Interface swaps in a minibinder against a polyketide cyclase

The binder covered a largely nonpolar surface of its target, a polyketide cyclase, formed by a helical stretch rich in proline and methionine, the loop leading into it, and neighboring strand and loop residues. The starting design was an 80-residue minibinder with four helices. All structures and effects described here were computed, and none was measured by experiment.

Target sequence: MTMAFREASLETAASPATVWRVWSDVNHWPEWNPDMNESRLDGPLKLGATGMINTKSGGKHDVVVTQYEEGRSFELESTALPGTKMAIRATIAPNGNGSRITQGFEPRGFLAPLVGPMMSGQILKTFNAVLNGLKRKVEAAP

Starting binder sequence: SEEDERLEEALEELLKYNLETAADVERFTERVLEIIKSFPKRREDLARQVKEVVEDNKGNFGEDKRRVLDRLIERIDELL

Here is the predicted structure of the unmutated complex.
């Protein structure tokens, strides 16, 4: 099991299934994710799926799904820089009738120890904003 | 190799740094530069990769910290 370098978490009254339906719908992330300008998978969300994201905080990146557990978690990995890859992991855990939602960041590759410290403060602020966007979306409906 | 293991250990030390103040960034950048210089067989390759990472991430920092990172880039350029 790989542990995220840094992560943010939030509790929501929305059930894990409700959160999953929204979070796994990658093509519609810009509707609720304040950091996402554009997002697309080239097929269904599953291990090995490819796509792209275009974020305000980090720009445009090709991504691949490197971890997937239906209803529970997935991970997108970007290869934006030489010698490093950036993994973003989404995790949903039951919390009573609601959920604890977690977004983690893990730099990987030879220069990960350089990238991690340089990104930590900004990335956590971004993740808190993203999780609050998700919470508002899942709690507003249906 | 033993040298590759030494390099990996040196790089992993960087995870212990925080970058809260300009002085913190300065200590971090001094250590980064020291690592590059300590591995002469890898110096040019390390310098190029480190420079690219720093250039891509310096925009996340306020002006005082960014100036320190700009100085690191200049010192890296002197090694290339």
């Amino acid at each position: 099991m790989t542990m995220a370098f840094r992560e943010a978490s939030l509790e929501t009254a929305a059930s894990p299934a409700t959160v999953w339906r929204v979070w796994s719908d990658v093509n519609h992330w810009p509707e609720w994710n304040p950091d996402m300008n554009e997002s697309r998978l080239d097929g269904p969300l599953k291990l090995g799926a490819t796509g792209m994201i275009n974020t305000k905080s980090g720009g445009k990146h090709d991504v691949v799904v490197t971890q997937y557990e239906e209803g529970r978690s997935f991970e997108l990995e970007s290869t934006a820089l030489p010698g490093t890859k950036m993994a973003i992991r989404a995790t949903i855990a039951p919390n009573g009738n609601g959920s604890r939602i977690t977004q983690g960041f893990e730099p990987r590759g030879f220069l990960a120890p350089l990238v991690g410290p340089m990104m930590s403060g900004q990335i956590l602020k971004t993740f808190n904003a993203v999780l609050n966007g998700l919470k508002r979306k899942v709690e507003a409906a249906p | 190799s033993e040298e590759d293991e030494r390099l990996e250990e040196a790089l992993e030390e960087l995870l212990k740094y925080n970058l809260e103040t300009a002085a913190d960034v300065e200590r971090f950048t001094e250590r980064v530069l020291e690592i590059i210089k300590s591995f002469p067989k890898r110096r040019e390759d390390l310098a190029r990769q480190v420079k690219e990472v720093v250039e891509d991430n310096k925009g996340n920092f306020g002006e005082d910290k960014r100036r320190v990172l700009d100085r690191l880039i200049e010192r890296i350029d002197e090694l290339l």

At the start, binder helix 1 lay against target Phe5, Phe110, Pro113 and Leu114. The following loop and helix 2 covered target Pro117 and Met118, helix 3 ran from target Phe110 past Leu81 to Gln122, and helix 4 reached Met118. Every swap was made in the binder, and each mutant was built on and compared with the running best, initially the starting design.

Mutant 1. Leu7→Trp/Leu11→Met/Val50→Ile changed two helix 1 leucines that rested on target Phe110, with Leu11 also touching Pro113, and a helix 3 valine that met target Leu114. Relative to the running best, the combination was predicted to be strongly detrimental to binding. No reliable bound arrangement emerged. Added bulk at positions 7 and 50 may have crowded the interface, but no swap was tested alone.

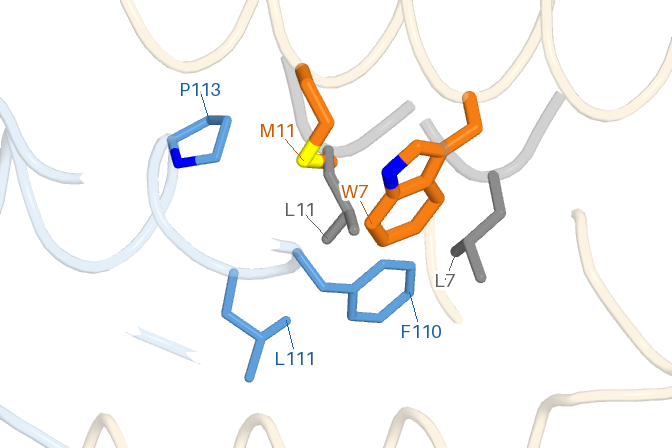
Binder swaps Leu7→Trp and Leu11→Met are shown with target Phe110, Leu111 and Pro113, with old side chains in gray, new ones in orange and target residues in blue. Only one of the repeated predictions is pictured each time, with dashes for its possible hydrogen bonds; a bond that most other predictions lack is treated as absent in the text.

Mutant 2. Ala23→Glu placed a charge at a helix 2 position that had no persistent contact with the target. The mutant's predicted grip on the target loosened. Glutamate made no lasting contact either, while binder Leu14 lost target Leu114 and binder Asn60 lost target Gln122. The effect was presumably indirect, and the contacts did not reveal its cause.

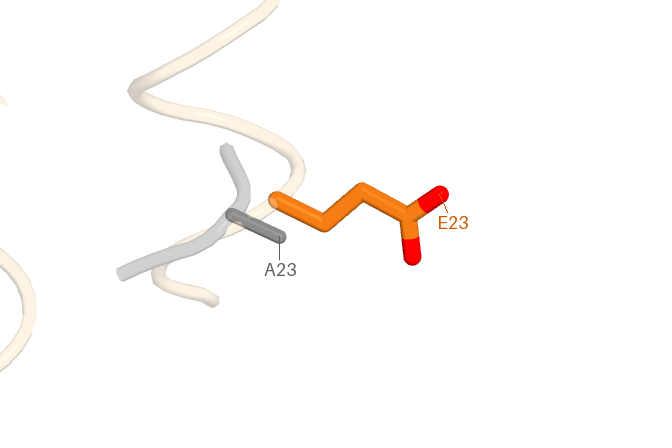
Binder swap Ala23→Glu is shown, with no target residue near enough to be drawn.

Mutant 3. Gln49→Glu turned a helix 3 amide that lay against target Leu111 into an acid. Computed binding strength seemed lower than for the running best. Glu49 met target Leu81 and Phe110 and hydrogen-bonded to the Gly83 backbone, and the binder shifted. Binder Leu19 and Phe28 gained contacts around target Pro113, but binder Leu7, Leu11 and Leu14 lost target Phe110, Pro113 and Leu114, respectively. The new hydrogen bond apparently did not repay the disturbed packing of helix 1.

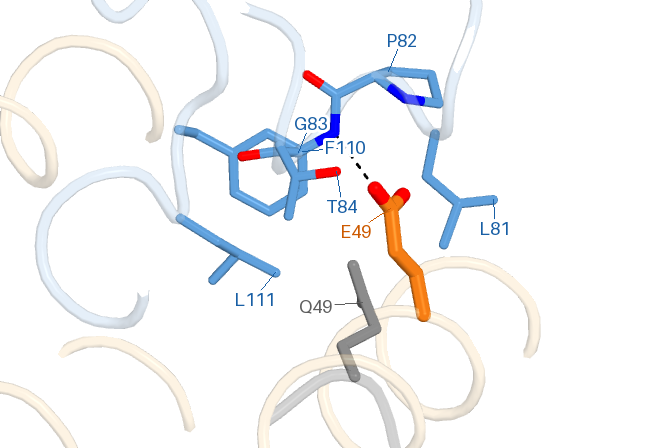
Binder swap Gln49→Glu is shown with target Leu81, Gly83, Phe110 and Leu111.

Mutant 4. Tyr17→Gly/Gln49→Met/Val53→Ala replaced a loop tyrosine that grazed target Pro117, the glutamine on target Leu111, and a helix 3 valine seated on target Leu114 and Val115. In brief, the prediction was much worse. The binder could not be placed with confidence. Shortening Val53 may have left a cavity and glycine may have slackened the loop, although these effects were not separated.

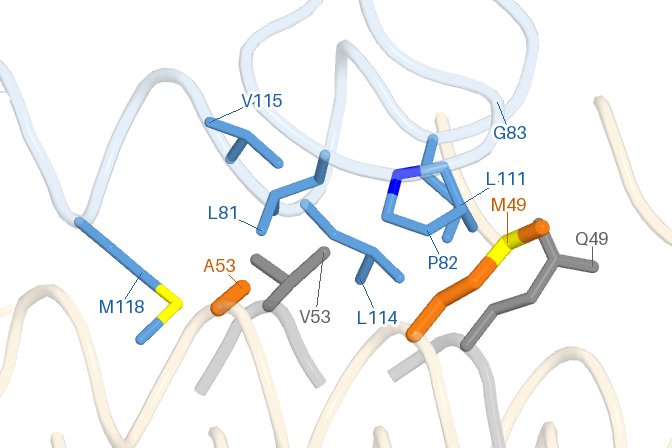
Binder swaps Val53→Ala and Gln49→Met are shown with target Leu81, Leu111, Leu114 and Val115.

Mutant 5. Leu14→Trp/Phe28→Ile/Asn60→Gln involved helices 1, 2 and 3. Leu14 had touched target Leu114, Phe28 had spanned target Leu114, Pro117 and Met118, and Asn60 had met target Gln122. The set was expected to be highly detrimental to binding, and it gave no dependable model of the complex. Plausibly tryptophan was too large for its site, or isoleucine could not replace the broad phenyl ring.

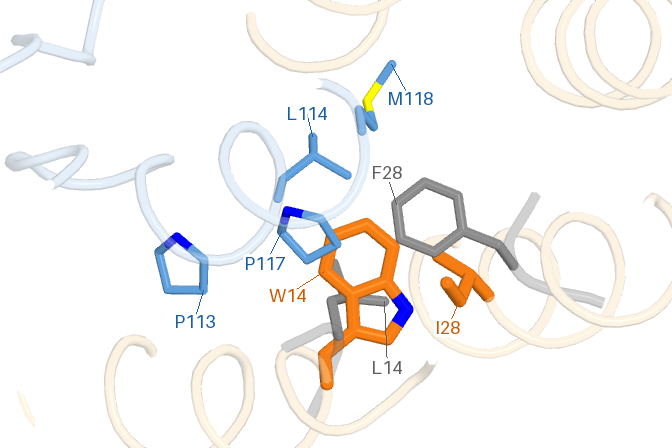
Binder swaps Leu14→Trp and Phe28→Ile are shown with target Pro113, Leu114, Pro117 and Met118.

Mutant 6. Asn57→Ile replaced a polar helix 3 residue that leaned on target Met118. The modelled grip on the target tightened, and this mutant became the running best. Ile57 kept Met118 and added target Leu81 and Met119, although binder Val53 lost target Val115. Burying an amide without hydrogen-bond partners is costly, so a hydrocarbon side chain of similar size probably suited this leucine and methionine patch better.

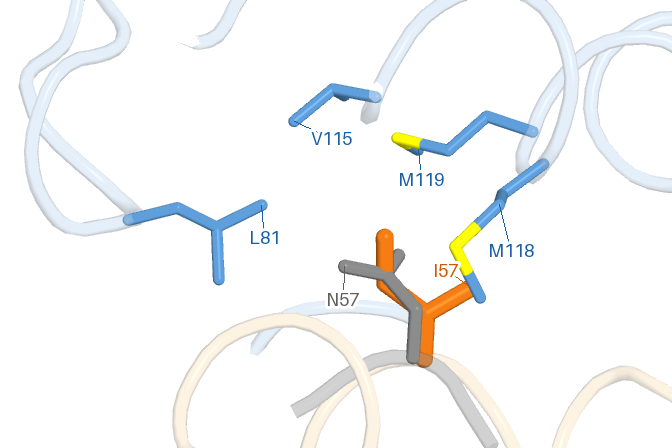
Binder swap Asn57→Ile is shown with target Leu81, Val115, Met118 and Met119.

Mutant 7. Glu12→Tyr/Gln49→Ile/Asp56→Tyr replaced three polar residues. Glu12 in helix 1 had brushed target Pro113, while in helix 3 Gln49 had skimmed target Pro82 and Leu111 and Asp56 had rested on target Leu81. Predicted binding strength was far lower than for the running best. Tyr12 still only brushed Pro113, Ile49 settled on Leu111, and Tyr56 kept Leu81 while hydrogen-bonding to the backbone of target Gly58. These seemingly favorable contacts did not explain the loss.

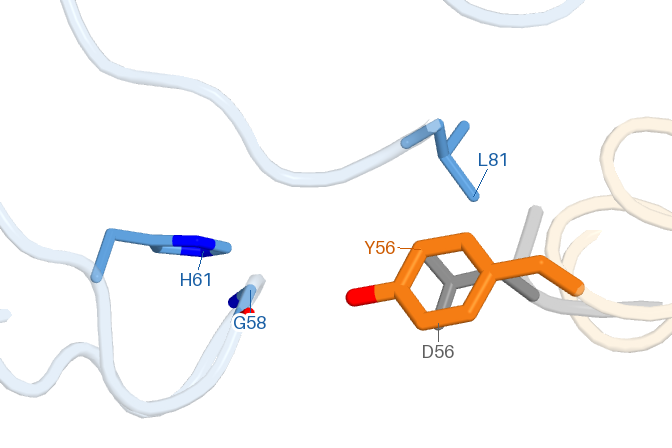
Binder swap Asp56→Tyr is shown with target Gly58, His61 and Leu81.

Mutant 8. Leu11→Tyr/Leu15→Ile/Asp56→Trp altered residues that lay, respectively, against target Phe110 and Pro113, against Phe5 and Pro113, and against Leu81. Put briefly, the computed result was far worse. The binder found no well-defined position on the target. The larger rings may have clashed, or the β-branched isoleucine may have fitted helix 1 poorly.

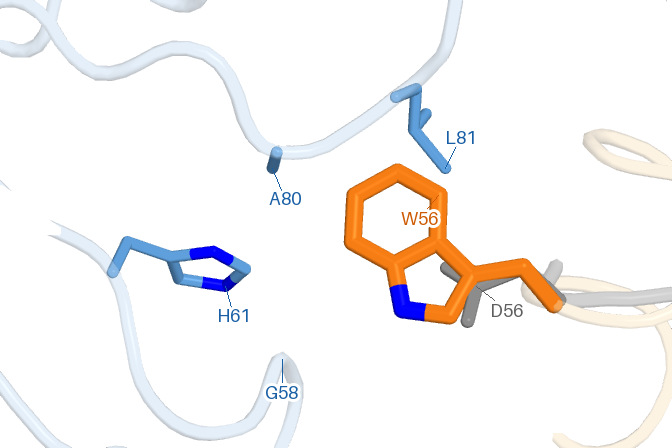
Binder swap Asp56→Trp, overlaid on the earlier design's pose, is shown with target Gly58, His61, Ala80 and Leu81.

Mutant 9. Leu11→Tyr/Leu14→Trp/Val53→Met enlarged three aliphatic side chains. Both leucines had touched target Pro113, with Leu11 also on Phe110, and Val53 had met target Pro82 and Leu114. The swaps were predicted to be severely detrimental to binding. No trustworthy complex was obtained, which suggested that at least one of these sites had little spare room.

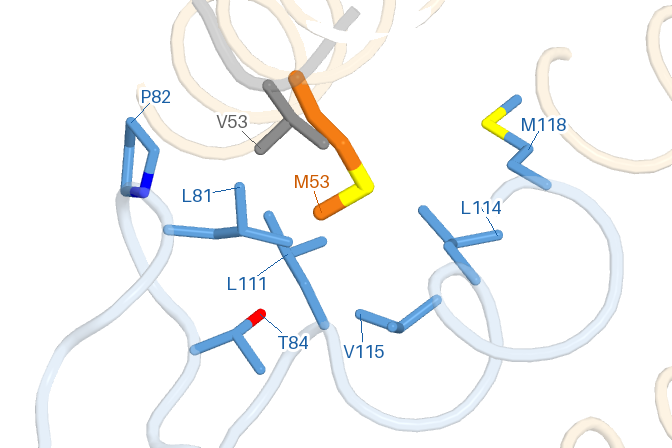
Binder swap Val53→Met is shown with target Leu81, Pro82, Leu114 and Val115.

Mutant 10. Leu19→Arg/Val32→Ala/Phe61→Gln changed a loop leucine on target Pro117 and Met118, a helix 2 valine in light contact with target Leu114, and a loop phenylalanine on target Met118. The predicted grip loosened greatly, and the binder's placement became uncertain. Charged and polar side chains were probably poor covers for the nonpolar surface around Met118, and alanine may also have weakened the binder's own packing.

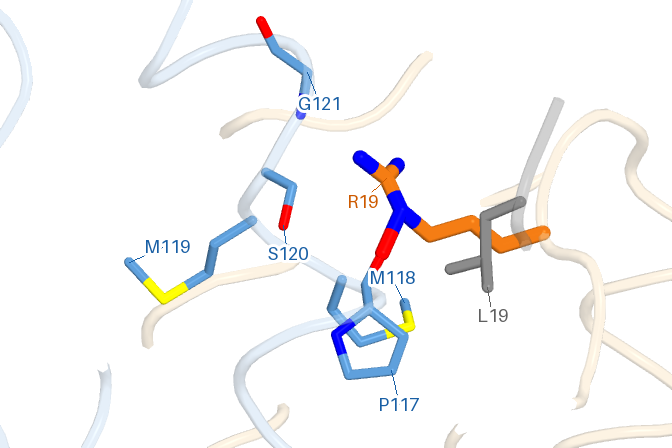
Binder swap Leu19→Arg is shown with target Pro117, Met118, Met119, Ser120 and Gly121.

Mutant 11. Leu19→Ile/Phe28→Pro/Val54→Ala replaced residues that converged on target Met118. Leu19 and Phe28 had also touched target Pro117, and Phe28 had reached Leu114. Modelled binding strength fell far below that of the running best, with no credible binding mode. Proline lacks a backbone amide hydrogen and may have distorted helix 2, while the smaller side chains at 28 and 54 offered less nonpolar surface.

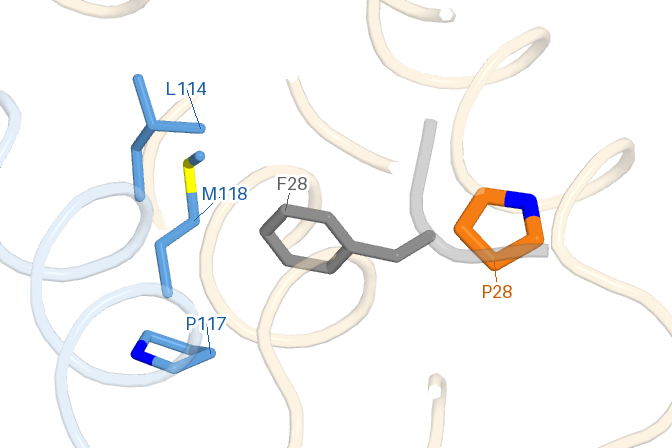
Binder swap Phe28→Pro, overlaid on the earlier design's pose, is shown with target Leu114, Pro117 and Met118.

Mutant 12. Leu15→Phe/Gln49→Glu/Asn60→Phe changed the helix 1 leucine on target Phe5 and Pro113, the glutamine skimming target Pro82 and Leu111, and the helix 3 asparagine on target Gln122. In a word, the prediction was better, and all three swaps entered the running best. Phe15 kept the leucine's partners and added target Pro107 and Ala112, Phe60 lay against target Met119 and Gln122, and Glu49 only grazed target Phe110 and Leu111. Wider nonpolar coverage by the rings was a plausible cause, though neither was tested alone. Gln49→Glu had been unfavorable by itself in mutant 3 and may simply have been tolerated here.

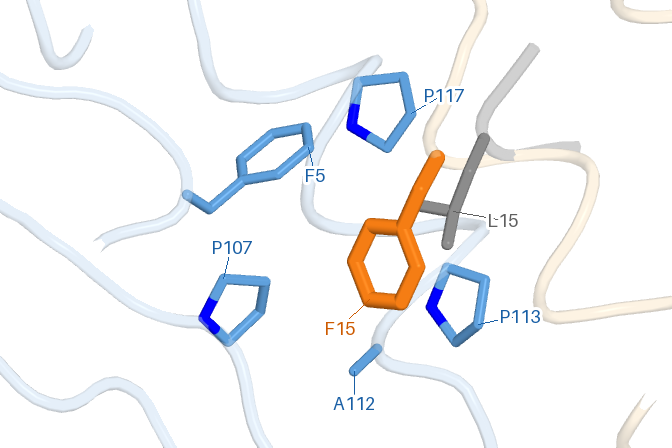
Binder swap Leu15→Phe is shown with target Phe5, Pro107, Ala112 and Pro113.

Mutant 13. Leu14→Met/Leu19→Tyr/Val53→Ile altered residues that touched, respectively, target Pro113, target Pro117 and Met118, and target Leu81 and Leu114. Relative to the running best, the combination was computed to be very detrimental to binding. The complex could not be modelled reliably. Because the swaps largely preserved hydrophobic character, side-chain size and shape probably mattered at one or more of these sites.

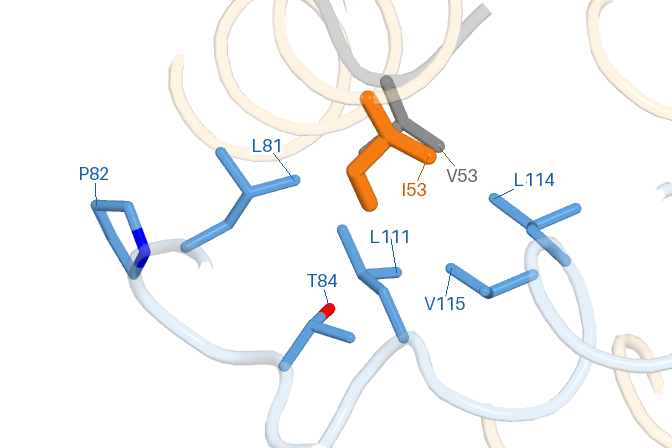
Binder swap Val53→Ile is shown with target Leu81, Pro82, Leu111 and Leu114.

Mutant 14. Leu11→Met/Phe15→Asp/Arg42→Trp replaced the leucine on target Phe110 and Pro113, the ring set among target Phe5, Pro107, Ala112 and Pro113, and a helix 3 arginine at the fringe of target Phe110. The expected grip loosened sharply, and no convincing bound position was found. A carboxylate in the ring's nonpolar site was a likely liability, although the other swaps could have contributed.

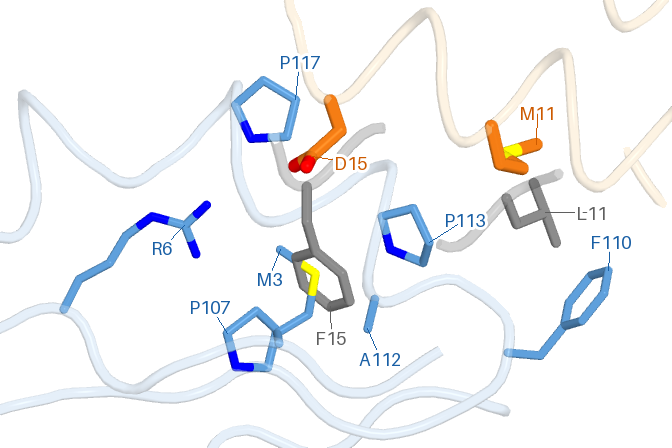
Binder swaps Phe15→Asp and Leu11→Met are shown with target Pro107, Phe110, Ala112 and Pro113.

Mutant 15. Val25→Trp/Glu26→Gln/Glu63→Asp changed two positions in helix 2 and one in helix 4, none in sustained contact with the target. Predicted binding strength seemed higher than for the running best, and all three swaps were carried forward. Trp25 reached target Met118, whereas Gln26 and Asp63 still made no lasting contact. Binder Val32 gained target Leu114, and binder Phe60 gained target Gly58 and a hydrogen bond from its own backbone to target Gln122. Meanwhile, binder Leu11 lost target Pro113, and binder Val54 and Phe61 lost Met118. The large indole may have reorganized the packing around that methionine, but its contribution was not isolated.

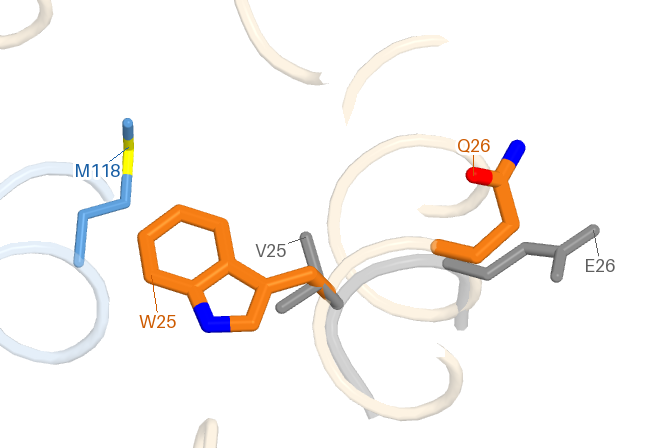
Binder swaps Val25→Trp and Glu26→Gln are shown with target Met118.

Mutant 16. Phe15→Gly/Asp56→Val/Phe60→Ser replaced two rings and an acid. Phe15 had covered target Phe5, Ala112 and Pro113, Asp56 had met target Leu81 and Pro82, and Phe60 had lain on target Ser57, Gly58 and Met119 while its backbone bonded to Gln122. Summed up in a word, the predicted outcome was worse. The Gly15 backbone hydrogen-bonded to target Arg6, Val56 kept only Leu81, and Ser60 bonded to the backbone of target Ser57 while retaining the Gln122 bond. Binder Leu11 replaced Leu14 on target Pro113, and binder Ile57 lost target Leu81. The added hydrogen bonds apparently could not offset the lost aromatic packing.

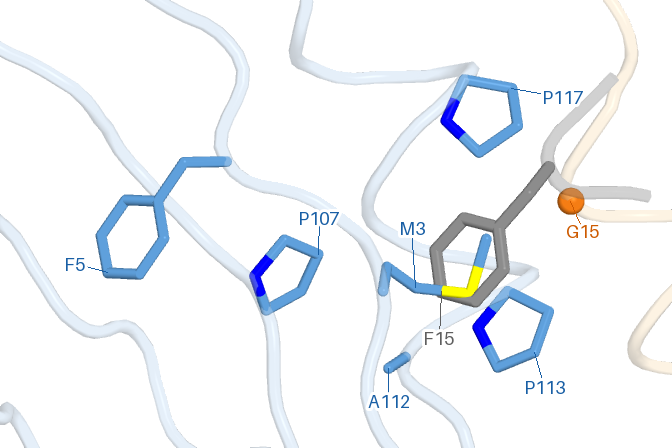
Binder swap Phe15→Gly is shown with target Phe5, Pro107, Ala112 and Pro113.

Mutant 17. Leu7→Met/Leu19→Phe/Leu69→Tyr changed a helix 1 leucine on target Phe110, the loop leucine on target Pro117 and Met118, and a helix 4 leucine on target Met118. The swaps were predicted to be detrimental to binding. Each new side chain kept its predecessor's partners, and binder Glu8, Val53 and Val54 gained target Phe110, Leu111 and Met118, respectively. The contacts therefore did not account for the decline.

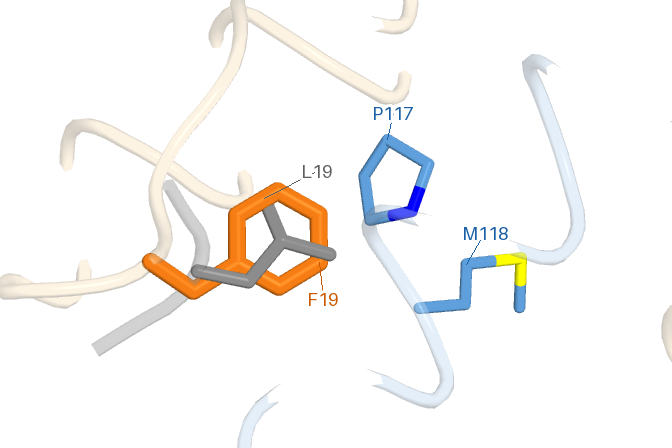
Binder swap Leu19→Phe is shown with target Pro117 and Met118.

The best design overall was mutant 15, which accumulated Leu15→Phe/Val25→Trp/Glu26→Gln/Gln49→Glu/Asn57→Ile/Asn60→Phe/Glu63→Asp. It was predicted to bind far better than the starting design, and its interface was modelled with confidence.

Final binder sequence: SEEDERLEEALEELFKYNLETAADWQRFTERVLEIIKSFPKRREDLAREVKEVVEDIKGFFGDDKRRVLDRLIERIDELL

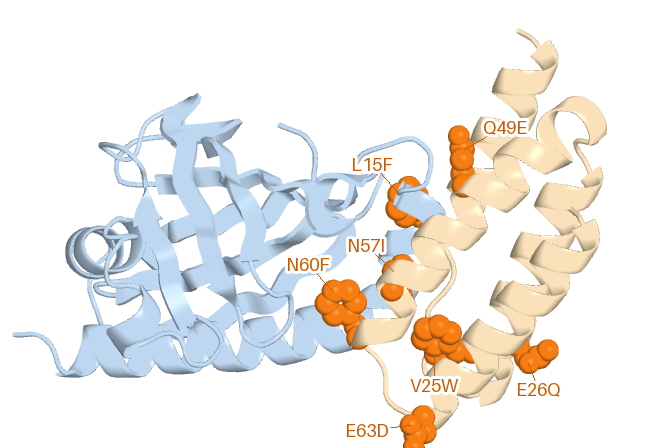
The whole final complex is shown with the target in pale blue, the binder in pale orange and the side chains that differ from the start as orange spheres.

Overall, the predictions favored a closely fitted nonpolar cover over the target from Phe110 to Met119. Binder Leu19, Trp25, Phe28, Ile57 and Leu69 surrounded target Met118, binder Leu7, Leu11 and Leu46 held target Phe110, and binder Phe28, Val32, Val50 and Val53 covered target Leu114. The clearest preference was for isoleucine over asparagine at binder position 57, the only gain traced to a single swap. Aromatic side chains were favored, in combination with other swaps, at binder position 15 facing target Phe5 and Pro113, at 25 facing Met118, and at 60 facing Met119 and the target's Ser57–Gly58 loop.

The predictions also favored keeping leucine at binder positions 7, 11, 14 and 19, phenylalanine at 28, valine at 50 and 53, and aspartate at 56 beside target Leu81 and Pro82, although these were varied only in groups. They disfavored mutants that enlarged these aliphatic residues, removed the interface rings, or set charged side chains against the nonpolar surface. Extra hydrogen bonds or contacts alone did not ensure stronger predicted binding.